# Designing a nanobody against a Frankia helix-turn-helix domain

The target is a helix-turn-helix domain from Frankia.

Target sequence: MKEWTDADIRRLPAVVDLVTAGEILGIGRTQSYRLAKAGKFPVKILRIGSRYKVPTSLIRRHLSVDETSIEDA

Starting nanobody, numbered sequentially like the target: QVQLQESGGGLVQPGGSLRLSCAASGRISSIHGMGWFRQAPGKGREFVASISWRGGNADYTDSVKGRFTISRDNAKNTMYLQMNNLKPEDTATYYCARLRNYYDLRSERSYDHWGQGTQVTVSS

Modelled complex:
């Protein structure tokens, strides 16, 4: 599994696909799709056409990466 | 590998306070969270609190809300659990753990590294 850094997560585009969101949250591809279909994915998902897209602002909020009070070392 | 070590347990009177520490060896990635679980004699291990590593998003089991506060110091690679207004029901061995799977953060199966535990005893 890719090791994501704060910088990586802050540089994400506005949306990512379901598999990428799953990798960030520690959820494998198969389970990510299962959770998405069941409406149980941990972050809200948008369905755009036939694809799942995940707003990265919601991922950042779930992980608390984009807090304004974070002190950068 | 990441290793976790708890400290700060002890014997305290009802109404008292303790602060638990969980020191991690090795770097904890920004995508990991941390949590505290506890186990009373004869019972299963139960969720107490969790926090995302970089942020302030905390989750608590109902019985400790308003009394316990989870926090972290990223520079020291350490998580804390401030326990106020302690009750005899809080007596347990407290374990810190690293959260990896954010689907079910209250399940111990979502945690992939565990400390050895520190004893907290609340008694007169």
């Amino acid at each position: 599994m890719k090791e994501w850094t704060d910088a990586d997560i802050r540089r994400l585009p506005a949306v990512v696909d379901l598999v990428t969101a799953g990798e960030i949250l520690g959820i494998g591809r198969t389970q990510s799709y299962r959770l998405a279909k069941a409406g149980k994915f941990p972050v809200k998902i948008l369905r755009i056409g036939s694809r799942y897209k995940v707003p990265t602002s919601l991922i950042r909020r779930h992980l608390s990466v984009d807090e304004t009070s974070i002190e950068d070392a | 590998q990441v290793q976790l070590q708890e400290s700060g347990g002890g014997l305290v009177q009802p109404g008292g306070s303790l602060r638990l520490s969980c020191a991690a060896s090795g770097r904890i990635s920004s995508i990991h969270g941390m949590g505290w679980f506890r186990q009373a004699p004869g019972k299963g291990r139960e969720f107490v609190a969790s926090i995302s590593w970089r942020g302030g998003n905390a989750d608590y089991t109902d019985s400790v809300k308003g009394r316990f506060t989870i926090s972290r110091d990223n520079a020291k690679n350490t998580m804390y659990l401030q326990m106020n207004n302690l009750k005899p029901e809080d007596t347990a061995t407290y374990y810190c753990a690293r959260l990896r799977n954010y689907y079910d953060l209250r399940s111990e199966r979502s945690y992939d590294h565990w400390g050895q535990g520190t004893q907290v005893t609340v008694s007169s």

Every structure and binding outcome here is computed, and none has been measured.

## Round 1: N57R/Y103K

Does N57R/Y103K reduce predicted binding to the target? Yes, it reduces it. The binder gains positive charges in CDR2 and CDR3 and loses the aromatic ring of Tyr103. Neither the starting design nor this variant can be placed reliably on the target, so contacts cannot explain the drop.

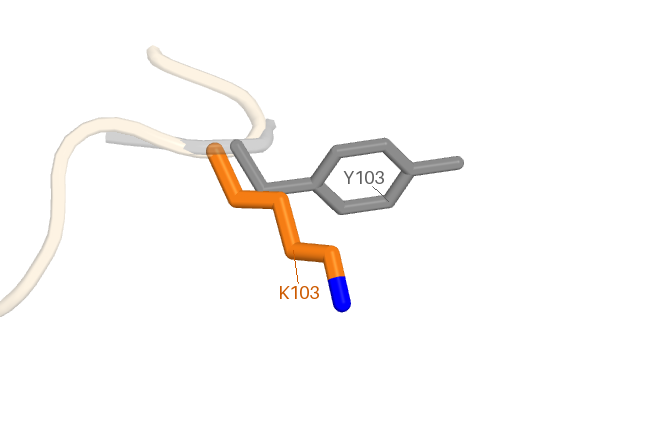
Y103K, with the old binder laid onto the new pose and no target residue near enough to draw; close-ups show old side chains in gray, new ones in orange and target residues in blue. Only one of the repeated predictions is pictured each time, with dashes for its possible hydrogen bonds; the discussion ignores those that don't recur across predictions.

## Round 2: N57R

Is binding predicted to be tighter or looser after N57R alone? Neither, really. A long, positive side chain replaces a short amide in CDR2, and the binder's placement stays uncertain. The starting design remains the running best.

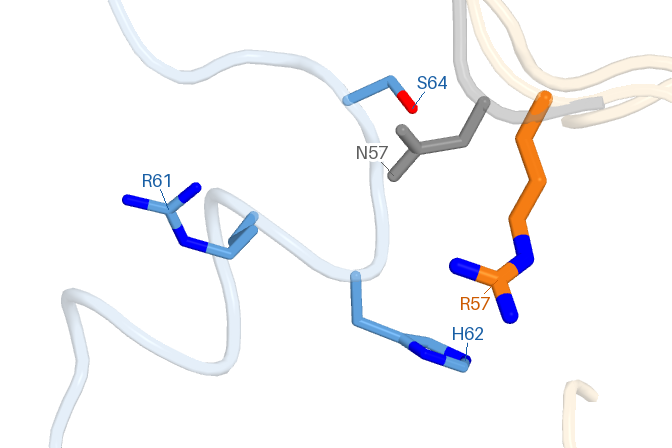
N57R with target Arg61, His62 and Ser64.

## Round 3: R100W/N101Y

Is modelled binding diminished in the R100W/N101Y variant? Yes, it is diminished. Two polar CDR3 residues become bulky aromatics, and still no clear binding arrangement emerges. Either change could be responsible for the loss.

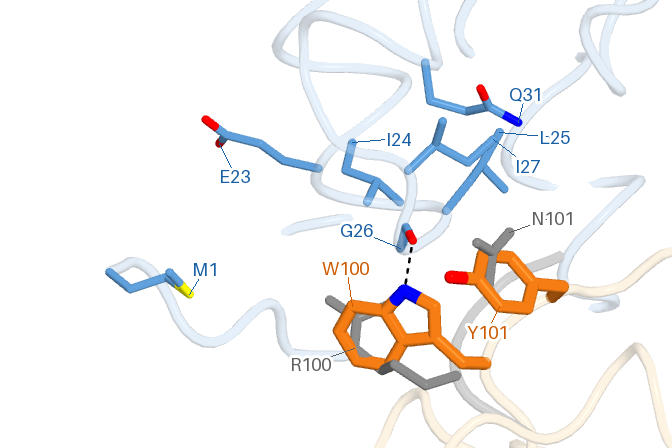
R100W/N101Y with target Glu23, Ile24, Leu25, Gly26 and Ile27.

## Round 4: G56K

Is predicted binding worse or better with G56K? Neither; it is about the same. Trading a flexible CDR2 glycine for a charged lysine leaves the docking unresolved, and the change is not kept.

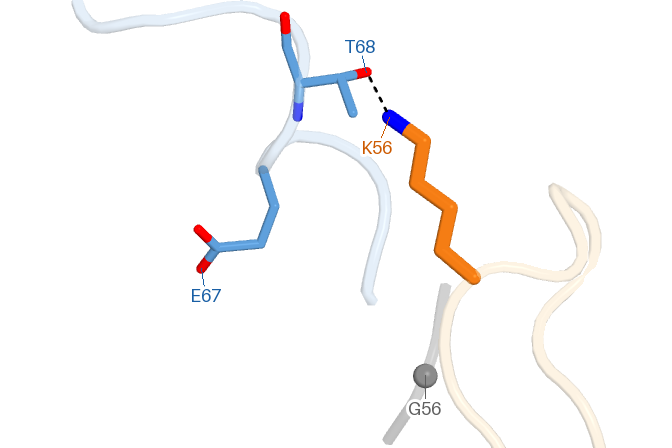
G56K with target Glu67 and Thr68.

## Round 5: Y103R

What does Y103R do to the modelled interaction? It loosens it. There are no dependable contacts to compare, but both lysine and arginine at binder position 103 have now appeared in weaker designs. This suggests that tyrosine suits it better than a positive charge.

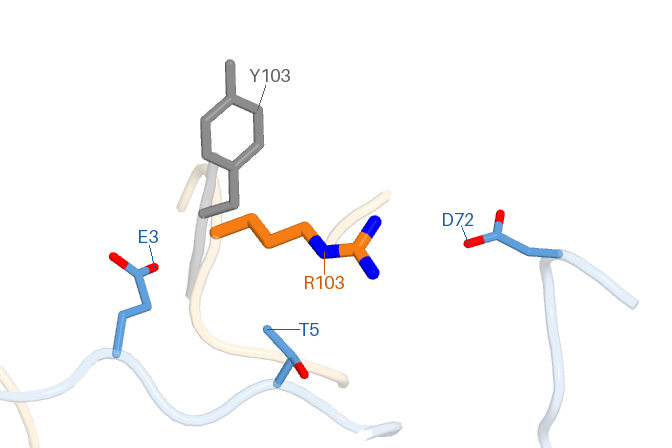
Y103R, with the old binder laid onto the new pose, beside target Glu3, Thr5 and Asp72.

## Round 6: Y102F/Y103L

Is Y102F/Y103L predicted to bind more strongly than the running best? No, more weakly. In CDR3, position 102 loses its hydroxyl and position 103 its aromatic ring. Their effects cannot be separated, and the interface remains undefined.

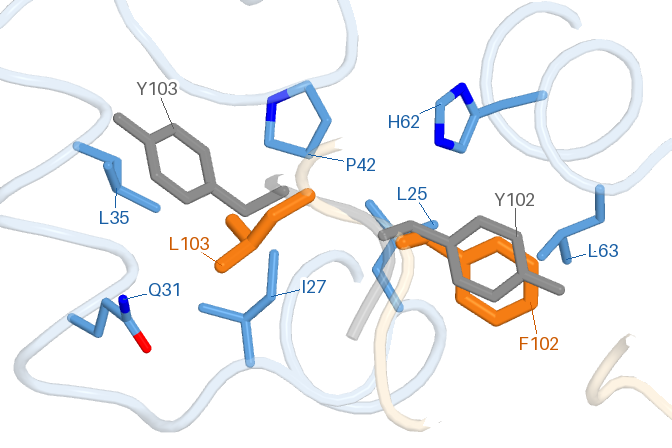
Y102F/Y103L with target Leu25, Ile27, Leu35, His62 and Leu63.

## Round 7: Y102L

Does Y102L reduce computed binding? Yes, it does. A branched aliphatic side chain appears to be a poor substitute for the ring at binder position 102, although neither model is certain enough to show why.

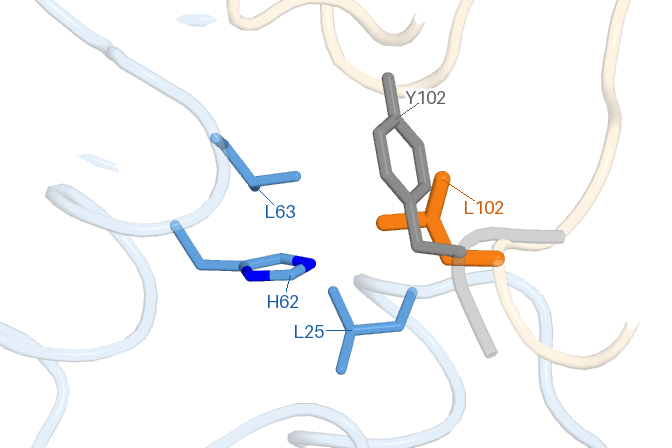
Y102L with target Leu25, His62 and Leu63.

## Round 8: S30H

Should we expect tighter or looser binding after S30H? Looser. A small CDR1 hydroxyl gives way to a larger imidazole ring, with no trustworthy contacts to account for the result. The starting design is still the running best.

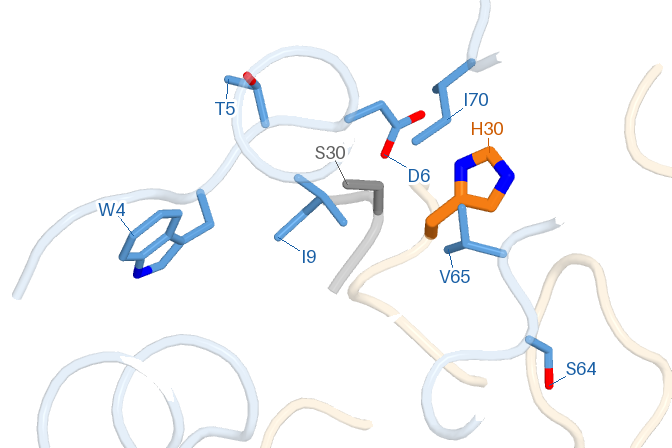
S30H with target Trp4, Thr5, Asp6 and Ile9.

## Round 9: Y102H

Is predicted binding diminished in the Y102H variant? No; it is greatly enhanced. The binder, previously unplaced, now settles into a well-defined position. Its His102 lies against target Leu25 and His62, forms a backbone-to-backbone hydrogen bond with Leu25, and hydrogen-bonds to His62.

A compact ring carrying nitrogen plausibly suits this spot, where a hydrophobic side chain sits beside a polar one. Y102H is carried forward.

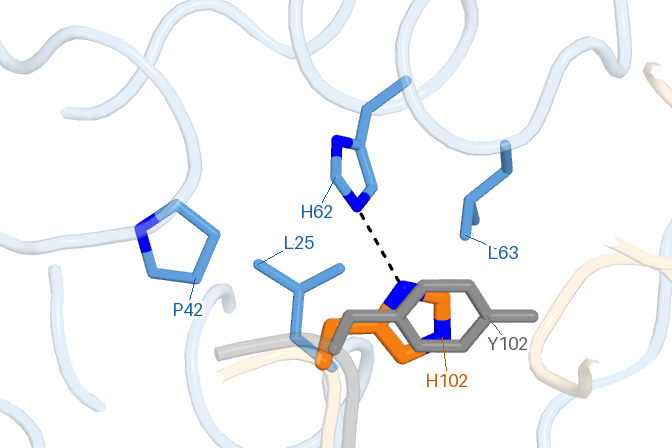
Y102H with target Leu25, Pro42, His62 and Leu63.

## Round 10: S52Q

Is modelled binding worse or better with S52Q? Much worse. Ser52 in CDR2 has no consistent contact with the target, yet with glutamine the binder loses its defined placement. Direct contacts do not explain this; the longer side chain may disturb the loop's shape.

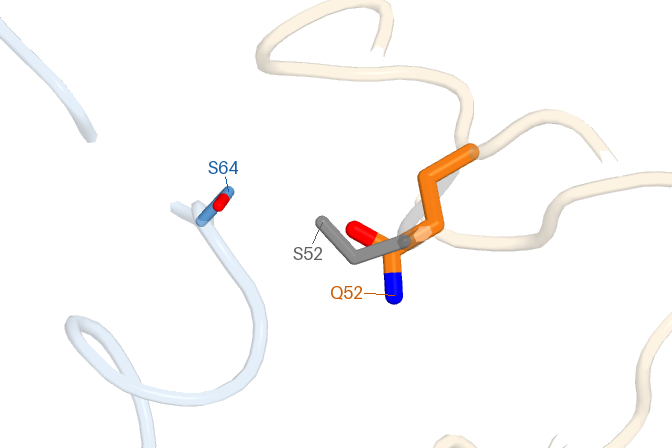
S52Q with target Ser64.

## Round 11: G55T

What does G55T do to the predicted interaction? It loosens it sharply. Gly55 in CDR2 only grazes target Ser64, but the threonine variant cannot be docked convincingly. The loop may need a backbone conformation that glycine allows, or may lack room for a branched side chain.

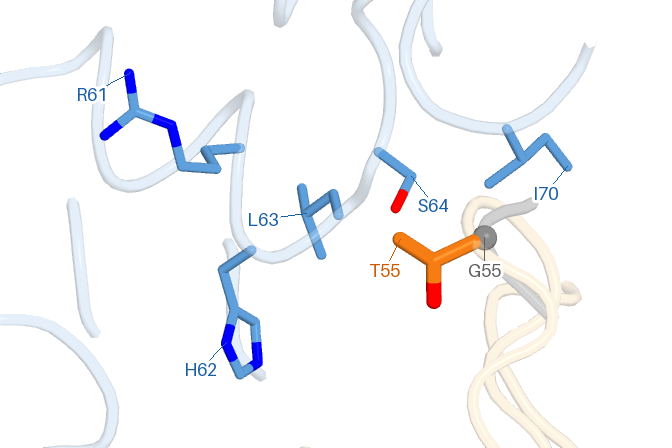
G55T, laid onto the earlier design's pose, with target Arg61, His62, Leu63 and Ser64.

## Round 12: R100L/H102Y

Is R100L/H102Y a stronger predicted binder than the running best? No, it is far weaker. Binder Arg100 hydrogen-bonds to the backbone of target Glu23 and Ile24 and rests against Gly26. These residues lie at the end of a helix, where exposed carbonyls generally welcome a positive donor.

Leucine's side chain cannot make such bonds, while H102Y undoes the gain at target Leu25 and His62. Both changes may contribute, and the variant has no clear placement.

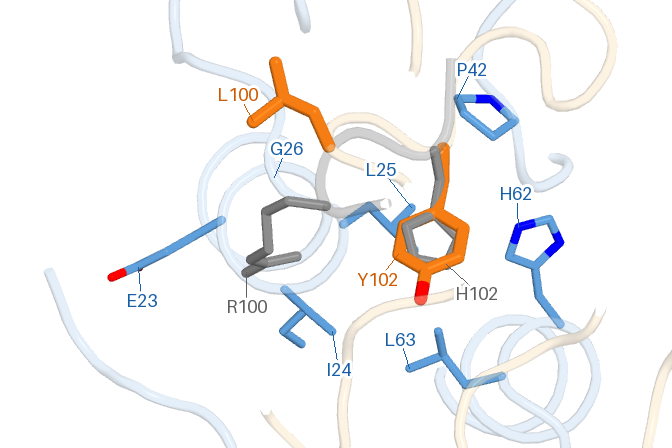
R100L/H102Y with target Glu23, Ile24, Leu25, Gly26 and His62.

## Round 13: S30G

Does S30G reduce predicted binding? Yes, severely. Binder Ser30 hydrogen-bonds to target Asp6 through both its backbone and its hydroxyl. Glycine removes the hydroxyl and adds flexibility, and the docking becomes uncertain. Since histidine also fares worse in round 8, a small hydrogen-bond donor seems to fit best.

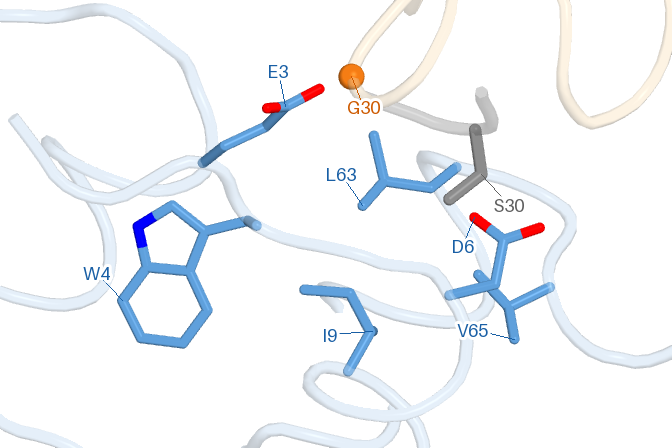
S30G, laid onto the earlier design's pose, with target Trp4, Asp6 and Ile9.

## Round 14: R54Y

Is computed binding tighter or looser after R54Y? Far looser. Arg54 in CDR2 forms a salt bridge with target Glu67, hydrogen-bonds to the Ser64 backbone, and lies along Ser64 and Val65. Tyrosine leaves no well-defined complex. The arginine's contacts apparently outweigh any repulsion from nearby target Arg10.

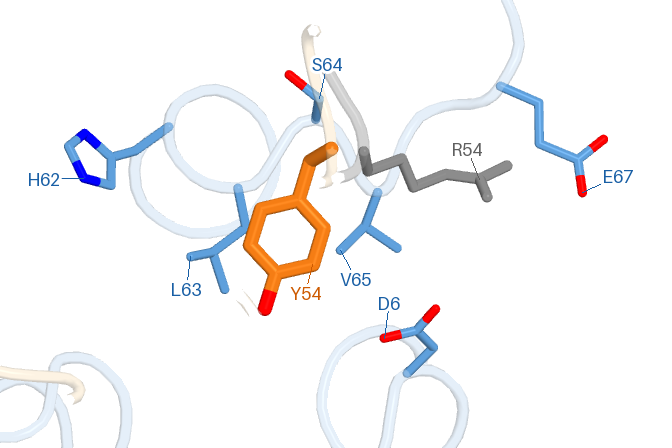
R54Y, laid onto the earlier design's pose, with target Asp6, Ser64, Val65 and Glu67.

## Round 15: S29N/H102W

Is modelled binding diminished in the S29N/H102W variant? No; it is enhanced. In CDR1, Ser29 only brushes target Trp4 and Asp6, whereas Asn29 hydrogen-bonds to the Trp4 backbone. In CDR3, Trp102 keeps the backbone bond to target Leu25 and the packing against Leu25 and His62, and its larger ring also reaches Leu63. Its hydrogen bond to His62 now comes from its backbone.

CDR2 adjusts too. Binder Gly55 gains a backbone-to-backbone bond with target Ser64, and binder Asn57 hydrogen-bonds to that serine and rests against it. Binder Arg54 lets go of Ser64 and is no longer near target Arg10.

Fuller hydrophobic packing and new hydrogen bonds may both help, but neither change can be credited alone. Both are carried forward.

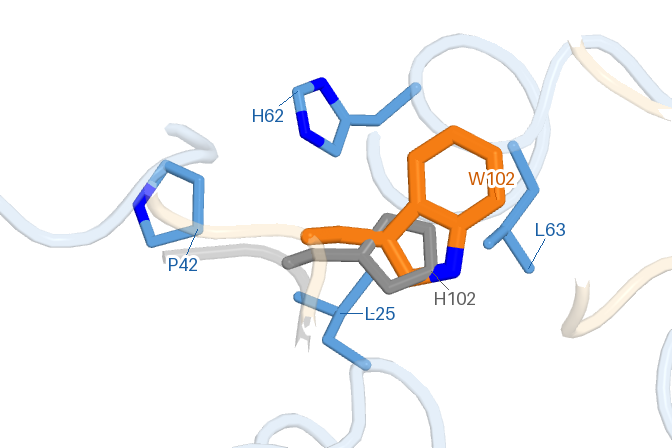
H102W with target Leu25, Pro42, His62 and Leu63.

## Round 16: N57R

Is predicted binding worse or better with N57R on this running best? Better. Binder Arg57 gives up the asparagine's hydrogen bond to target Ser64, still lies against that residue, and reaches the backbone of target His62 with a new hydrogen bond. Elsewhere, binder Arg27 gains a hydrogen bond to the backbone of target Trp4.

The same change is neutral in round 2, which suggests that arginine's reach pays off only once the surrounding interface is established. N57R is carried forward.

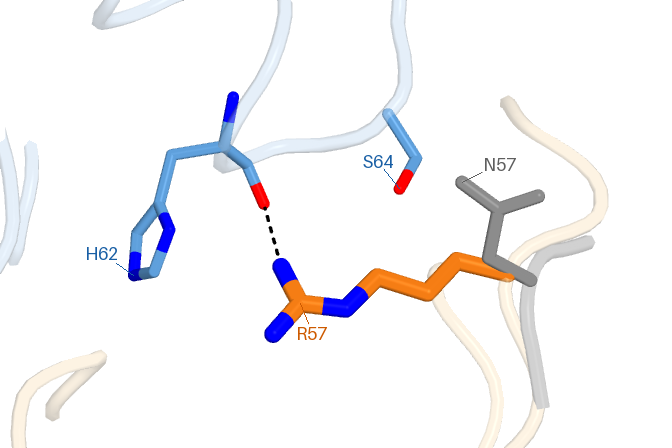
N57R with target His62 and Ser64.

## Round 17: N101G

What does N101G do to the computed interaction? It loosens it greatly. Binder Asn101 sits against target Gly26 and hydrogen-bonds to its backbone; with glycine, the binder can no longer be placed reliably. Losing the amide probably costs that contact, and the added flexibility may unsettle neighbouring CDR3 residues. The change is not kept.

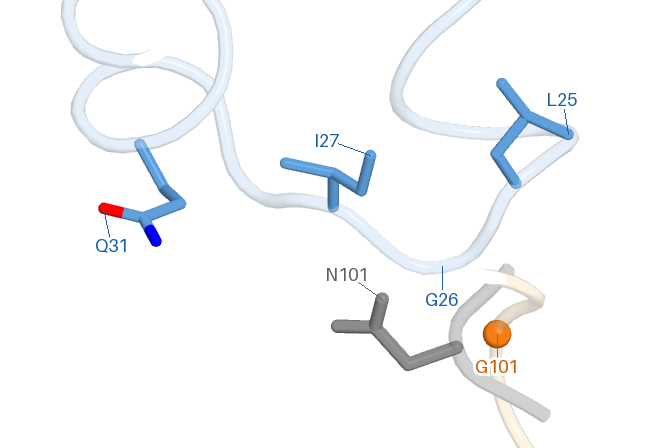
N101G with target Leu25, Gly26, Ile27 and Gln31.

## The best design

The best design comes from round 16. It carries S29N/N57R/Y102W relative to the start and is predicted to bind far better, with a well-defined interface.

Final sequence: QVQLQESGGGLVQPGGSLRLSCAASGRINSIHGMGWFRQAPGKGREFVASISWRGGRADYTDSVKGRFTISRDNAKNTMYLQMNNLKPEDTATYYCARLRNWYDLRSERSYDHWGQGTQVTVSS

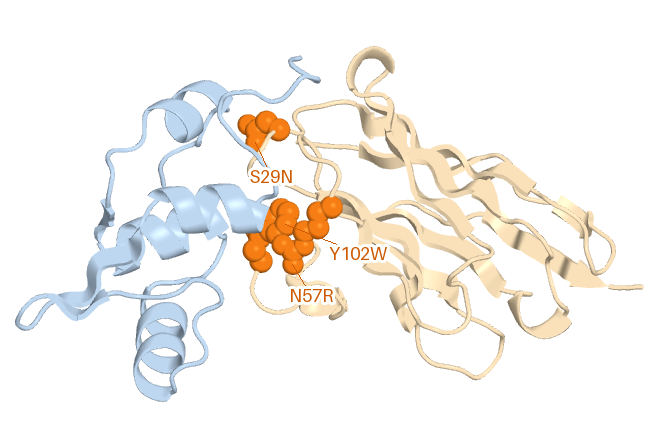
The final complex, with the target in pale blue, the binder in pale orange and the side chains that differ from the start as orange spheres.

## What does this target want from a binder?

The predictions favor a CDR3 that combines packing with hydrogen bonds to the target's backbone. Binder position 102 does best with a nitrogen-containing aromatic ring against target Leu25 and His62: histidine establishes the interface, and tryptophan, tested only alongside S29N, extends it to Leu63. Binder Arg100 and Asn101 supply polar side chains for the backbone of target Glu23, Ile24 and Gly26. Binder Tyr103 offers a broad ring to target Ile27, Leu35 and Lys40.

In CDR1, the models favor a small donor, Ser30, facing target Asp6, and a hydrophobic Ile31 against target Trp4 and Ile9. Binder Arg27 and Asn29 hydrogen-bond to the Trp4 backbone.

In CDR2, they favor long, positive side chains on either side of Gly55, whose backbone pairs with that of target Ser64. In the final model, binder Arg54 lies against target Val65 and makes its salt bridge with Asp6, while binder Arg57 reaches the backbone of target His62.

The predictions argue against enlarging binder Ser30, Ser52 or Gly55, placing glycine at 30 or 101, or trading Arg54 for tyrosine. They also disfavor tyrosine or leucine at 102 and a positive charge at 103. Replacing Arg100 looks risky too, although it is only tested together with other changes.